User: A tryptophan flanked by two prolines stands out in a loop of this target, a DUF6884 domain-containing protein, and a 63-residue minibinder is modelled against it.

The target sequence, possibly a single domain of the protein, is: MRVGLVACSASKLDHAAPARELYSSQLFRKASAYAAATCDQWFILSALHGLVAPESVLQPYDVRLGQLSPAERAQWRLNVSYQLQQQLGGASADVQLVALAGADYRGVLDLLPWPAEIPMQGLGIGQQLGFLTRELRQLGAAA

The starting binder is: DKEFERRAKEYRFIISSLLKQLKVLKKKLVSGEGSGEDWEKFFSTFDQYFKYAIEYMALLASA

Folding the sequences together gives this model.
């Protein structure tokens, strides 16, 4: 079972929406589309809300993980790690994580028991967009 | 102040021990070598780690 983890974006709609629609950056839109196409399920990593289901209706907010103190980031990682275990604990031996998130957000992986792949590891923002564009085009051609 | 430092030291010791157990279990589970018992031990150990970590953060905030 492939489980996608997609970091939120700073840019958001100006009104409540399902989380999959709330975040408006190109990177989020492409990464979430990639997760939806290649994973059996996926979640959003929110700096404010922790682990978020894509269908959850949220109000826009202005909190970024990089703005948190080291202690606040450690608490965020602990809380999100716990939430992931509540969601995925029953499927334990059959889980493959797919992390579509920057280094700050990927700290959540440190204490998780599942293998994780990081498809965009080491890529800068333009390269990440290029990777996702190519992958989505290939997936659309195969459909 | 002495009681605070004693409690903080106890928390750090417990948390460090649980973290070491989690890292050993994680290595085994991530490699695909874990039994059902290893999975259960990981989750129960994480629940204990989470509890003590939250209590420790609350202790530090009260100082």
């Amino acid at each position: 079972m492939r489980v996608g983890l997609v970091a939120c974006s700073a840019s958001k709609l100006d009104h409540a929406a399902p989380a999959r629609e709330l975040y408006s950056s190109q990177l989020f839109r492409k990464a979430s589309a990639y997760a939806a196409a290649t994973c059996d399920q996926w979640f959003i990593l929110s700096a404010l809300h922790g682990l978020v289901a894509p269908e959850s209706v949220l109000q826009p907010y202005d909190v970024r993980l990089g703005q948190l103190s080291p202690a606040e980031r450690a608490q965020w990682r602990l809380n999100v790690s716990y939430q992931l275990q509540q969601q995925l604990g029953g499927a334990s031996a059959d889980v493959q994580l797919v992390a579509l998130a920057g280094a700050d957000y990927r700290g959540v992986l440190d204490l998780l028991p599942w293998p994780a792949e990081i498809p965009m590891q080491g890529l800068g923002i333009g390269q990440q967009l290029g990777f996702l564009t190519r992958e989505l085009r290939q997936l659309g051609a195969a459909a | 102040d002495k009681e605070f430092e004693r409690r903080a030291k106890e928390y750090r010791f417990i948390i460090s021990s649980l973290l070491k157990q989690l890292k050993v279990l994680k290595k085994k589970l991530v490699s695909g070598e874990g039994s059902g018992e290893d999975w259960e031990k990981f989750f129960s150990t994480f629940d204990q780690y989470f509890k003590y970590a939250i209590e420790y953060m609350a202790l530090l905030a009260s100082a």

How do they meet?

Model: That tryptophan is the target's Trp114, between Pro113 and Pro115. The binder's first helix lies against this loop and the residues just before it. Its second helix reaches both the loop and a target helix carrying Leu78, Tyr82 and Gln85. All structures and binding outcomes here come from computed models of the complex and are not measurements. Each variant makes one replacement in the working design, the best binder so far.

User: Binder Phe50, on the second helix, rests against the target's Leu78 and Tyr82. What does Phe50 to His do?

Model: The replacement is predicted to be tolerated, with no gain, so the working design stays. Histidine touches the same residues, suggesting that a smaller, more polar ring can cover this patch.

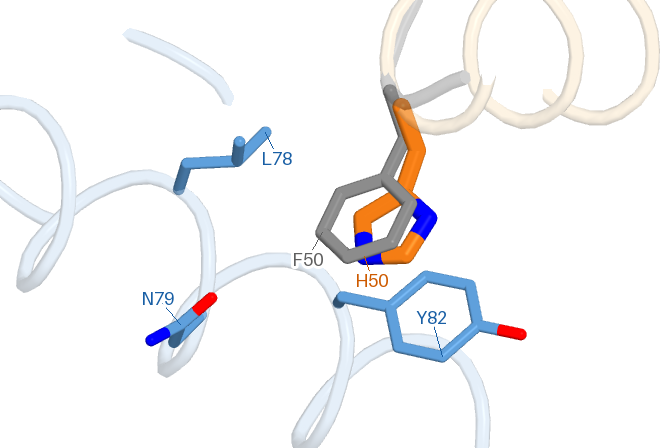
Phe50 to His near target Leu78, Asn79 and Tyr82, with the old side chain gray, the new one orange and target residues blue. These views use one predicted model apiece and draw its polar contacts as dashes; the text follows the consensus of the predictions, so the two can differ.

User: One turn back, binder Phe46 sits among target Leu78, Ser81, Tyr82, Gln85 and Leu111. What about Phe46 to Trp?

Model: The modelled interaction gets weaker, and Phe46 stays. Tryptophan keeps the contacts along the target helix and trades packing on Leu111 for a hydrogen bond to its backbone. The double ring may be too bulky to settle well here.

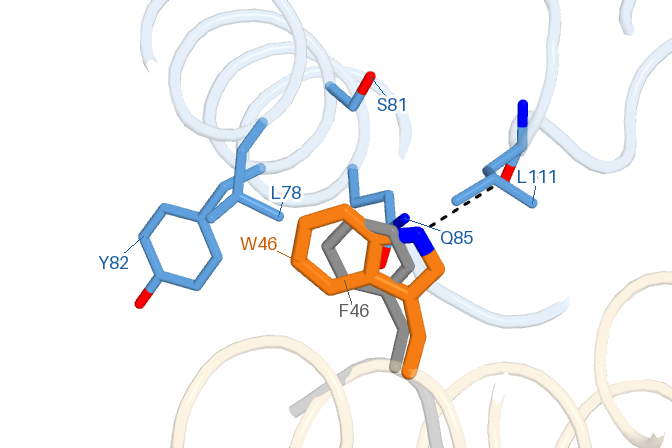
Phe46 to Trp among target Leu78, Ser81, Tyr82, Gln85 and Leu111.

User: Late in the second helix, binder Met57 touches target Gln75. How does Met57 to Phe fare?

Model: Predicted affinity is about the same, so methionine remains. The ring reaches target Ala74 and Leu78 as well as Gln75, but extra contact at this edge of the interface seems to count for little.

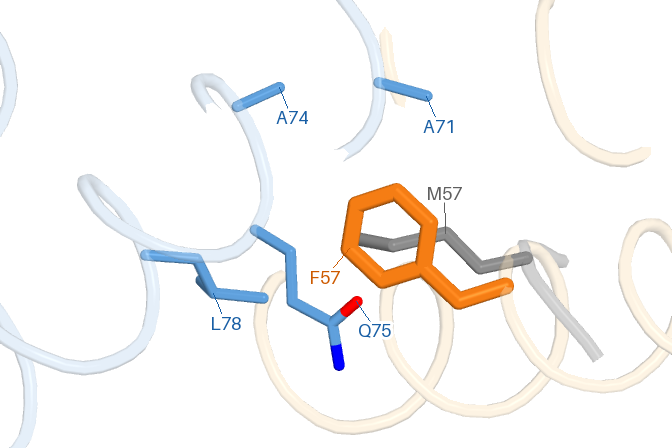
Met57 to Phe beside target Ala74, Gln75 and Leu78.

User: And Phe46 to Tyr, where the binder's ring lies between the target helix and Leu111?

Model: The modelled interaction holds steady, and the replacement is not kept. Tyrosine hydrogen-bonds to target Ser81 and the backbone of Leu78 and Tyr82, but no longer packs against Leu111. Elsewhere the binder gains contact with Leu78 and Leu112 and loses some with Pro113 and Trp114. These gains and losses may cancel.

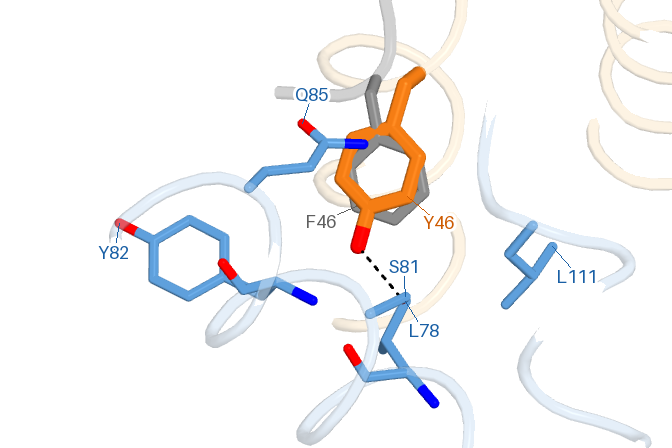
Phe46 to Tyr with target Leu78, Ser81, Tyr82, Gln85 and Leu111.

User: Binder Phe43, also on the second helix, contacts target Gln85, Gly89, Ser92, Pro113 and Trp114. What follows from Phe43 to Leu?

Model: Predicted affinity is far lower, so Phe43 stays. Leucine only grazes Gln85. Although hydrophobic, it apparently lacks the reach and flat face needed to bridge the target's helix and loop.

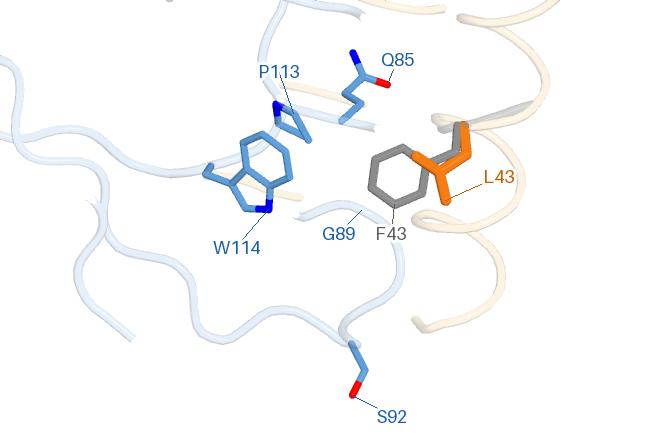
Phe43 to Leu near target Gln85, Gly89, Ser92, Pro113 and Trp114.

User: What about Phe43 to Glu, at that same bridge between Gln85 and Trp114?

Model: This is predicted to be severely damaging and is dropped. Glutamate instead meets target Ala91 and hydrogen-bonds to its backbone. Binder Trp39 also shifts toward Ala91, leaving Ala93 and Pro113. A carboxylate is probably a poor substitute for a ring against proline and tryptophan, and new contacts from the first helix do not compensate.

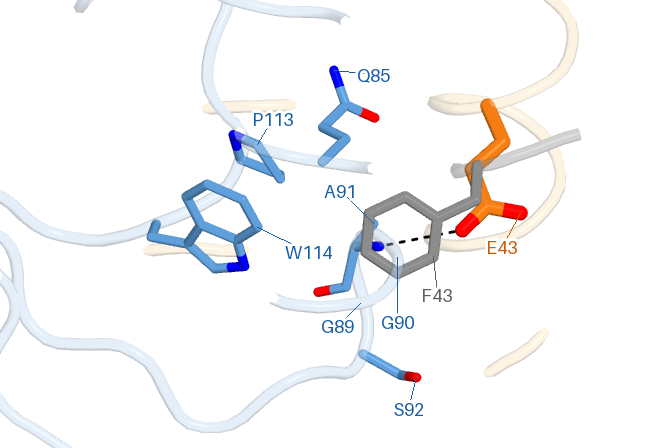
Phe43 to Glu with target Gln85, Ala91, Pro113 and Trp114.

User: Next door, binder Phe42 leans on target Pro113. How does Phe42 to Tyr compare?

Model: Predicted affinity barely moves, and the working design is unchanged. Tyrosine keeps Pro113 and hydrogen-bonds to the backbone of target Leu111, while binder Phe46 loses touch with that leucine. The exchange looks roughly even.

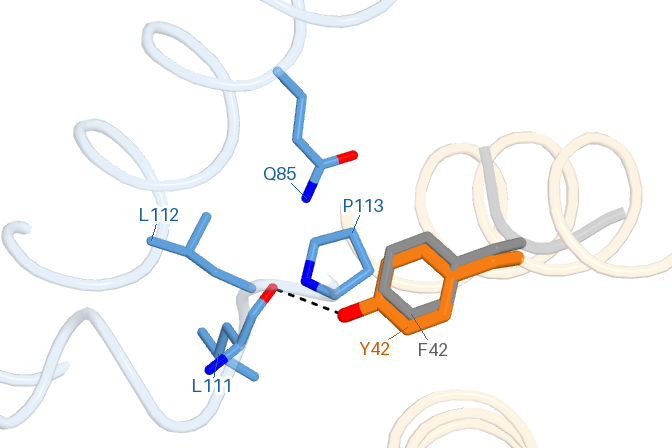
Phe42 to Tyr beside target Gln85, Leu111, Leu112 and Pro113.

User: And Phe42 to Trp, replacing the same ring on Pro113?

Model: The modelled interaction gets stronger, and Trp42 enters the working design. It spreads over target Leu111, Leu112 and Pro113 and hydrogen-bonds to Gln85. A broad nonpolar face with an NH donor plausibly suits this spot, enough to outweigh the contacts that binder Leu29, Phe43 and Phe46 lose with Pro113, Ser92 and Leu111, respectively.

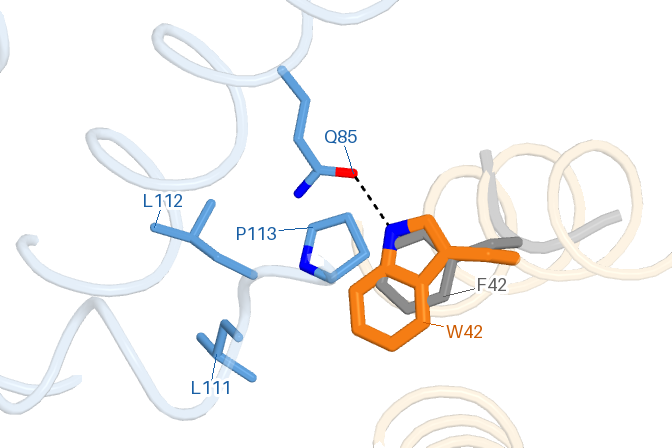
Phe42 to Trp beside target Gln85, Leu111, Leu112 and Pro113.

User: Binder Met57 now touches target Ala74 and Gln75. What does Met57 to Leu do?

Model: It is predicted to be neutral, so Met57 stays. The shorter leucine keeps Gln75 but loses Ala74, a contact that seems dispensable.

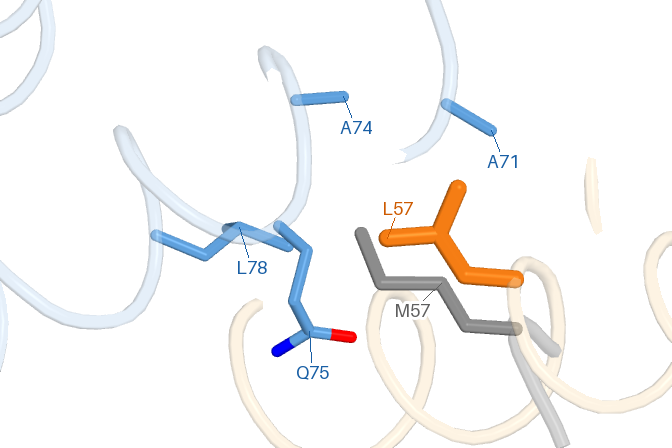
Met57 to Leu near target Ala74, Gln75 and Leu78.

User: With Trp42 present, binder Phe50 still covers target Leu78 and Tyr82. How does Phe50 to His fare here?

Model: Predicted affinity is essentially unchanged, and phenylalanine remains. Histidine preserves both contacts, so either ring appears adequate.

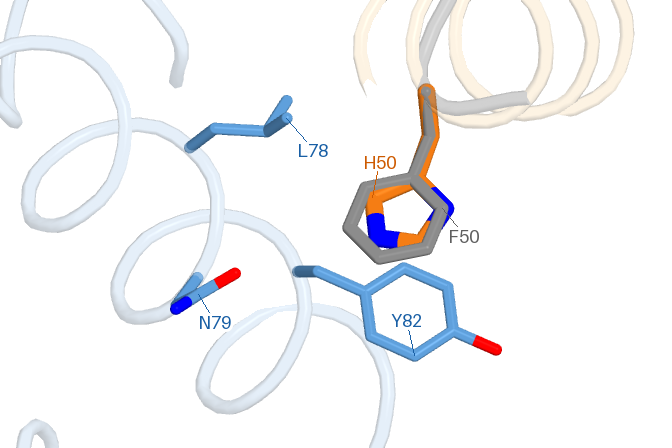
Phe50 to His beside target Leu78, Asn79 and Tyr82.

User: Binder Trp42 bonds to target Gln85 and covers Leu111 through Pro113. What happens with Trp42 to Ser?

Model: Predicted affinity is lower, so Trp42 is retained. Serine merely brushes Gln85 and Pro113. The binder's Leu19 and Lys26 pick up contacts around target Asp110 to Leu112, but these apparently cannot replace the large ring.

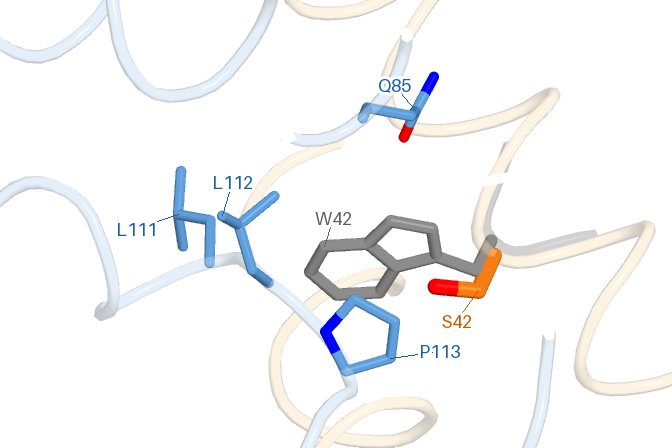
Trp42 to Ser near target Gln85, Leu111, Leu112 and Pro113.

User: Binder Asp47, in the second helix, makes only glancing contact with target Tyr82. What about Asp47 to Pro?

Model: The replacement is predicted to be advantageous, and Pro47 joins Trp42 in the working design. Proline packs against Tyr82. Binder Leu29 regains target Pro113, and Phe46 regains Leu111 while losing Ser81. A nonpolar ring probably suits the tyrosine better than a carboxylate does. Proline often bends or disrupts helices, so a small change in shape may also contribute.

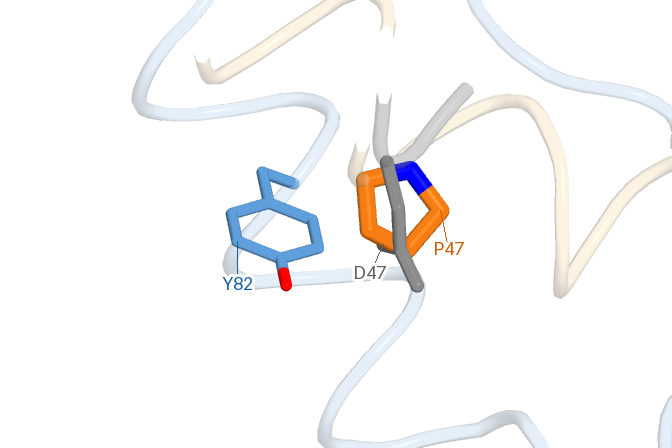
Asp47 to Pro beside target Tyr82.

User: Binder Phe46 now nestles against target Tyr82, Gln85 and Leu111. How does Phe46 to Arg do?

Model: The modelled interaction gets much weaker, and Phe46 stays. No reliable bound arrangement emerges, so there are no new contacts to describe. A long, charged side chain is probably hard to bury in this largely nonpolar recess.

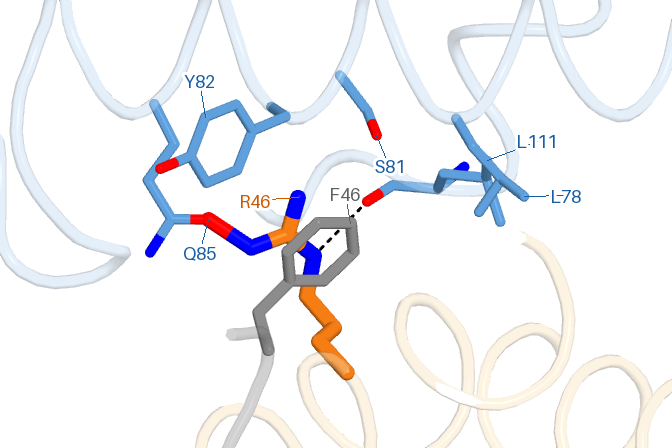
Phe46 to Arg with target Leu78, Ser81, Tyr82, Gln85 and Leu111.

User: With Pro47 nearby, what does Phe50 to His do to the binder's ring over target Leu78 and Tyr82?

Model: It is predicted to be tolerated and is not adopted. Histidine keeps both contacts and hydrogen-bonds to target Asn79. Binder Ile54 reaches Gln75, while Met57 loses Leu78. The new bond may simply replace one that histidine would make with water.

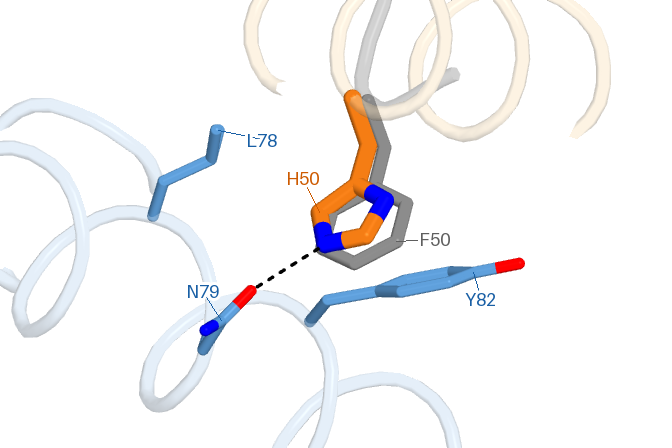
Phe50 to His near target Leu78, Asn79 and Tyr82.

User: In this working design, binder Met57 meets target Ala74, Gln75 and Leu78. What about Met57 to Leu?

Model: The modelled interaction stays level, so methionine is kept. Leucine holds Ala74 and Gln75 but loses Leu78, and binder Ile54 gains Gln75. This end of the helix seems to accept several hydrophobic shapes.

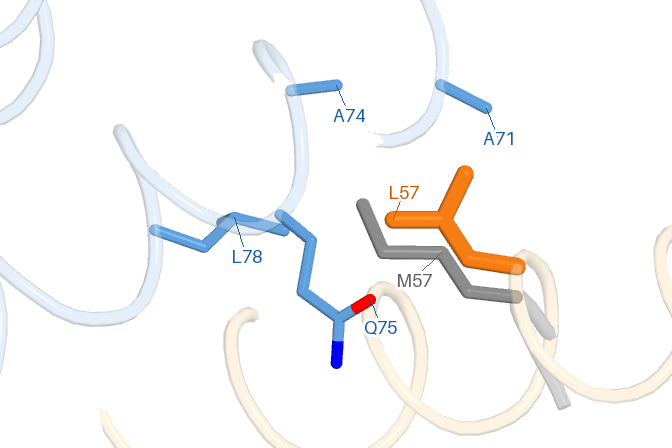
Met57 to Leu beside target Ala74, Gln75 and Leu78.

User: What comes of Trp42 to Gln, where the binder's ring spans target Leu111 through Pro113 and bonds to Gln85?

Model: Predicted affinity is much lower, and Trp42 stays. The model cannot place this variant on the target with confidence. Glutamine can donate a hydrogen bond but lacks the aromatic face, which suggests that face matters most. The contacts do not explain why it fares worse than serine.

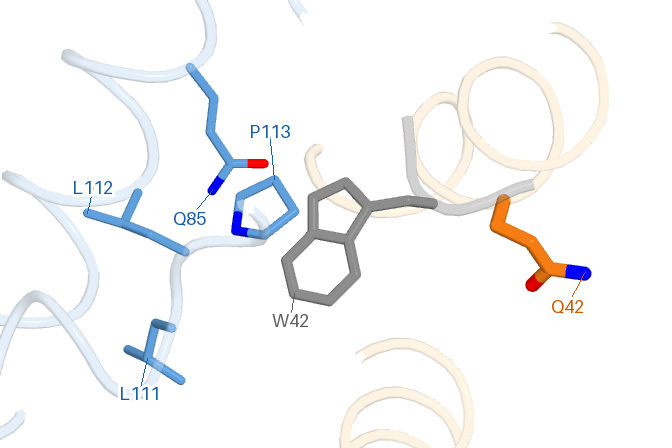
Trp42 to Gln, laid onto the earlier design's pose, near target Gln85, Leu111, Leu112 and Pro113.

User: Binder Lys20, on the first helix, has no lasting contact with the target. What does Lys20 to Ser do?

Model: It leaves predicted affinity about where it is and is not carried forward. Serine makes no consistent contact either, so the position probably lies outside the interface.

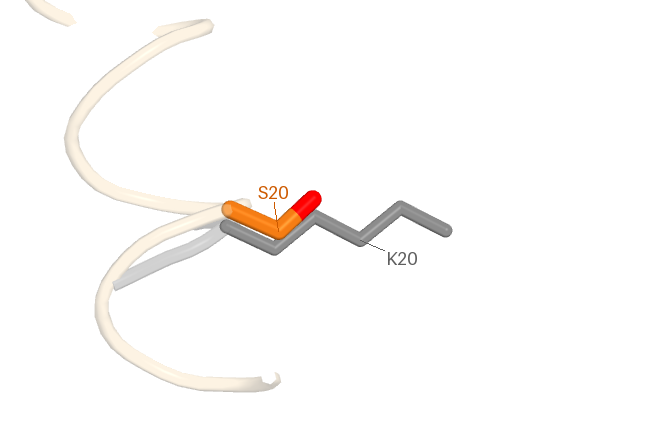
Lys20 to Ser, with no target residue close enough to be drawn.

User: And Phe46 to Asp, in the recess lined by target Tyr82, Gln85 and Leu111?

Model: That is predicted to be highly damaging, so Phe46 remains. The prediction settles on no trustworthy complex. Aspartate would likely leave the space underfilled and bury a charge. Together with arginine, it suggests that neither sign of charge suits this position.

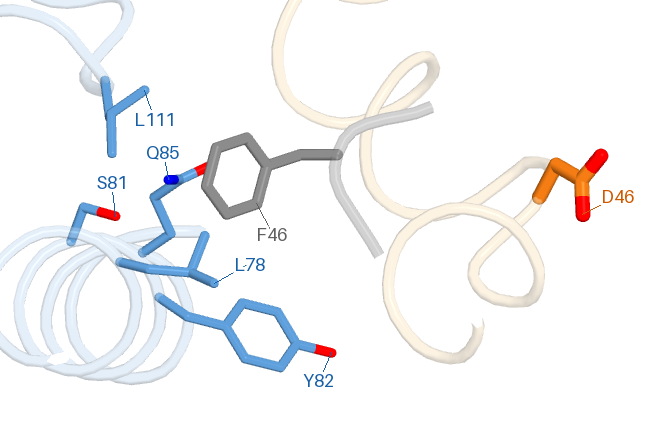
Phe46 to Asp, laid onto the earlier design's pose, among target Leu78, Ser81, Tyr82, Gln85 and Leu111.

User: Binder Glu10, early in the first helix, makes no regular contact with the target. How does Glu10 to Ala fare?

Model: The modelled interaction is about as strong as before, and Glu10 stays. Alanine also remains clear of the target, so this charge appears to matter little at the interface.

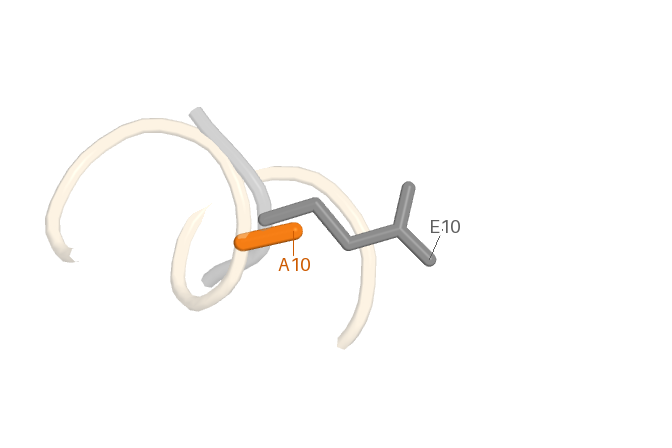
Glu10 to Ala, with no target residue near enough to show.

User: Which design comes out best overall?

Model: The one carrying Phe42 to Trp and Asp47 to Pro. Its predicted affinity is far higher than the starting binder's, and its interface is modelled with confidence.

Its sequence is: DKEFERRAKEYRFIISSLLKQLKVLKKKLVSGEGSGEDWEKWFSTFPQYFKYAIEYMALLASA

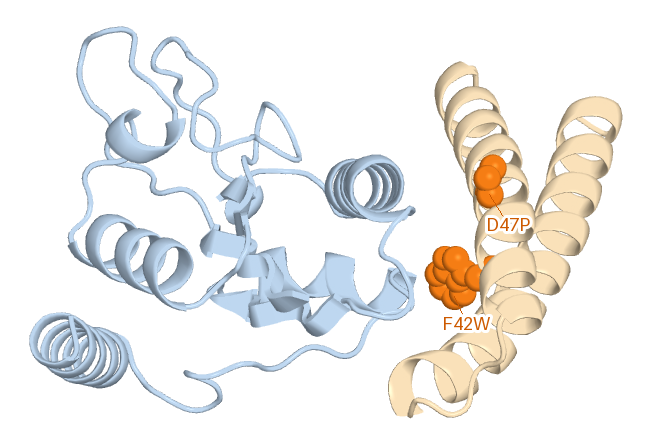
The whole final complex, with the target pale blue, the binder pale orange and the side chains that differ from the start as orange spheres.

User: What does this target want from a binder?

Model: The predictions favor an aromatic cluster on the binder's second helix, bridging the target's Tyr82 and Gln85 and its stretch from Leu111 to Trp114. Binder position 42 does best with tryptophan, which covers Leu111 through Pro113 and bonds to Gln85. Position 43 favors phenylalanine against Gln85 and Trp114. Position 46 suits phenylalanine or tyrosine, and position 47 favors proline over aspartate against Tyr82.

Binder position 50 accepts phenylalanine or histidine, position 57 accepts several hydrophobic residues, and the replacements at 10 and 20 make little difference. Binder Lys26, Leu29, Val30 and Trp39 also engage the target's loop region, and Tyr49 touches Leu78 and Leu111, though their side-chain preferences are untested.

The predictions disfavor serine or glutamine at 42, leucine or glutamate at 43, and a charge or the bulk of tryptophan at 46. They favor rings that fit closely, and an added hydrogen bond alone is no assurance of higher predicted affinity.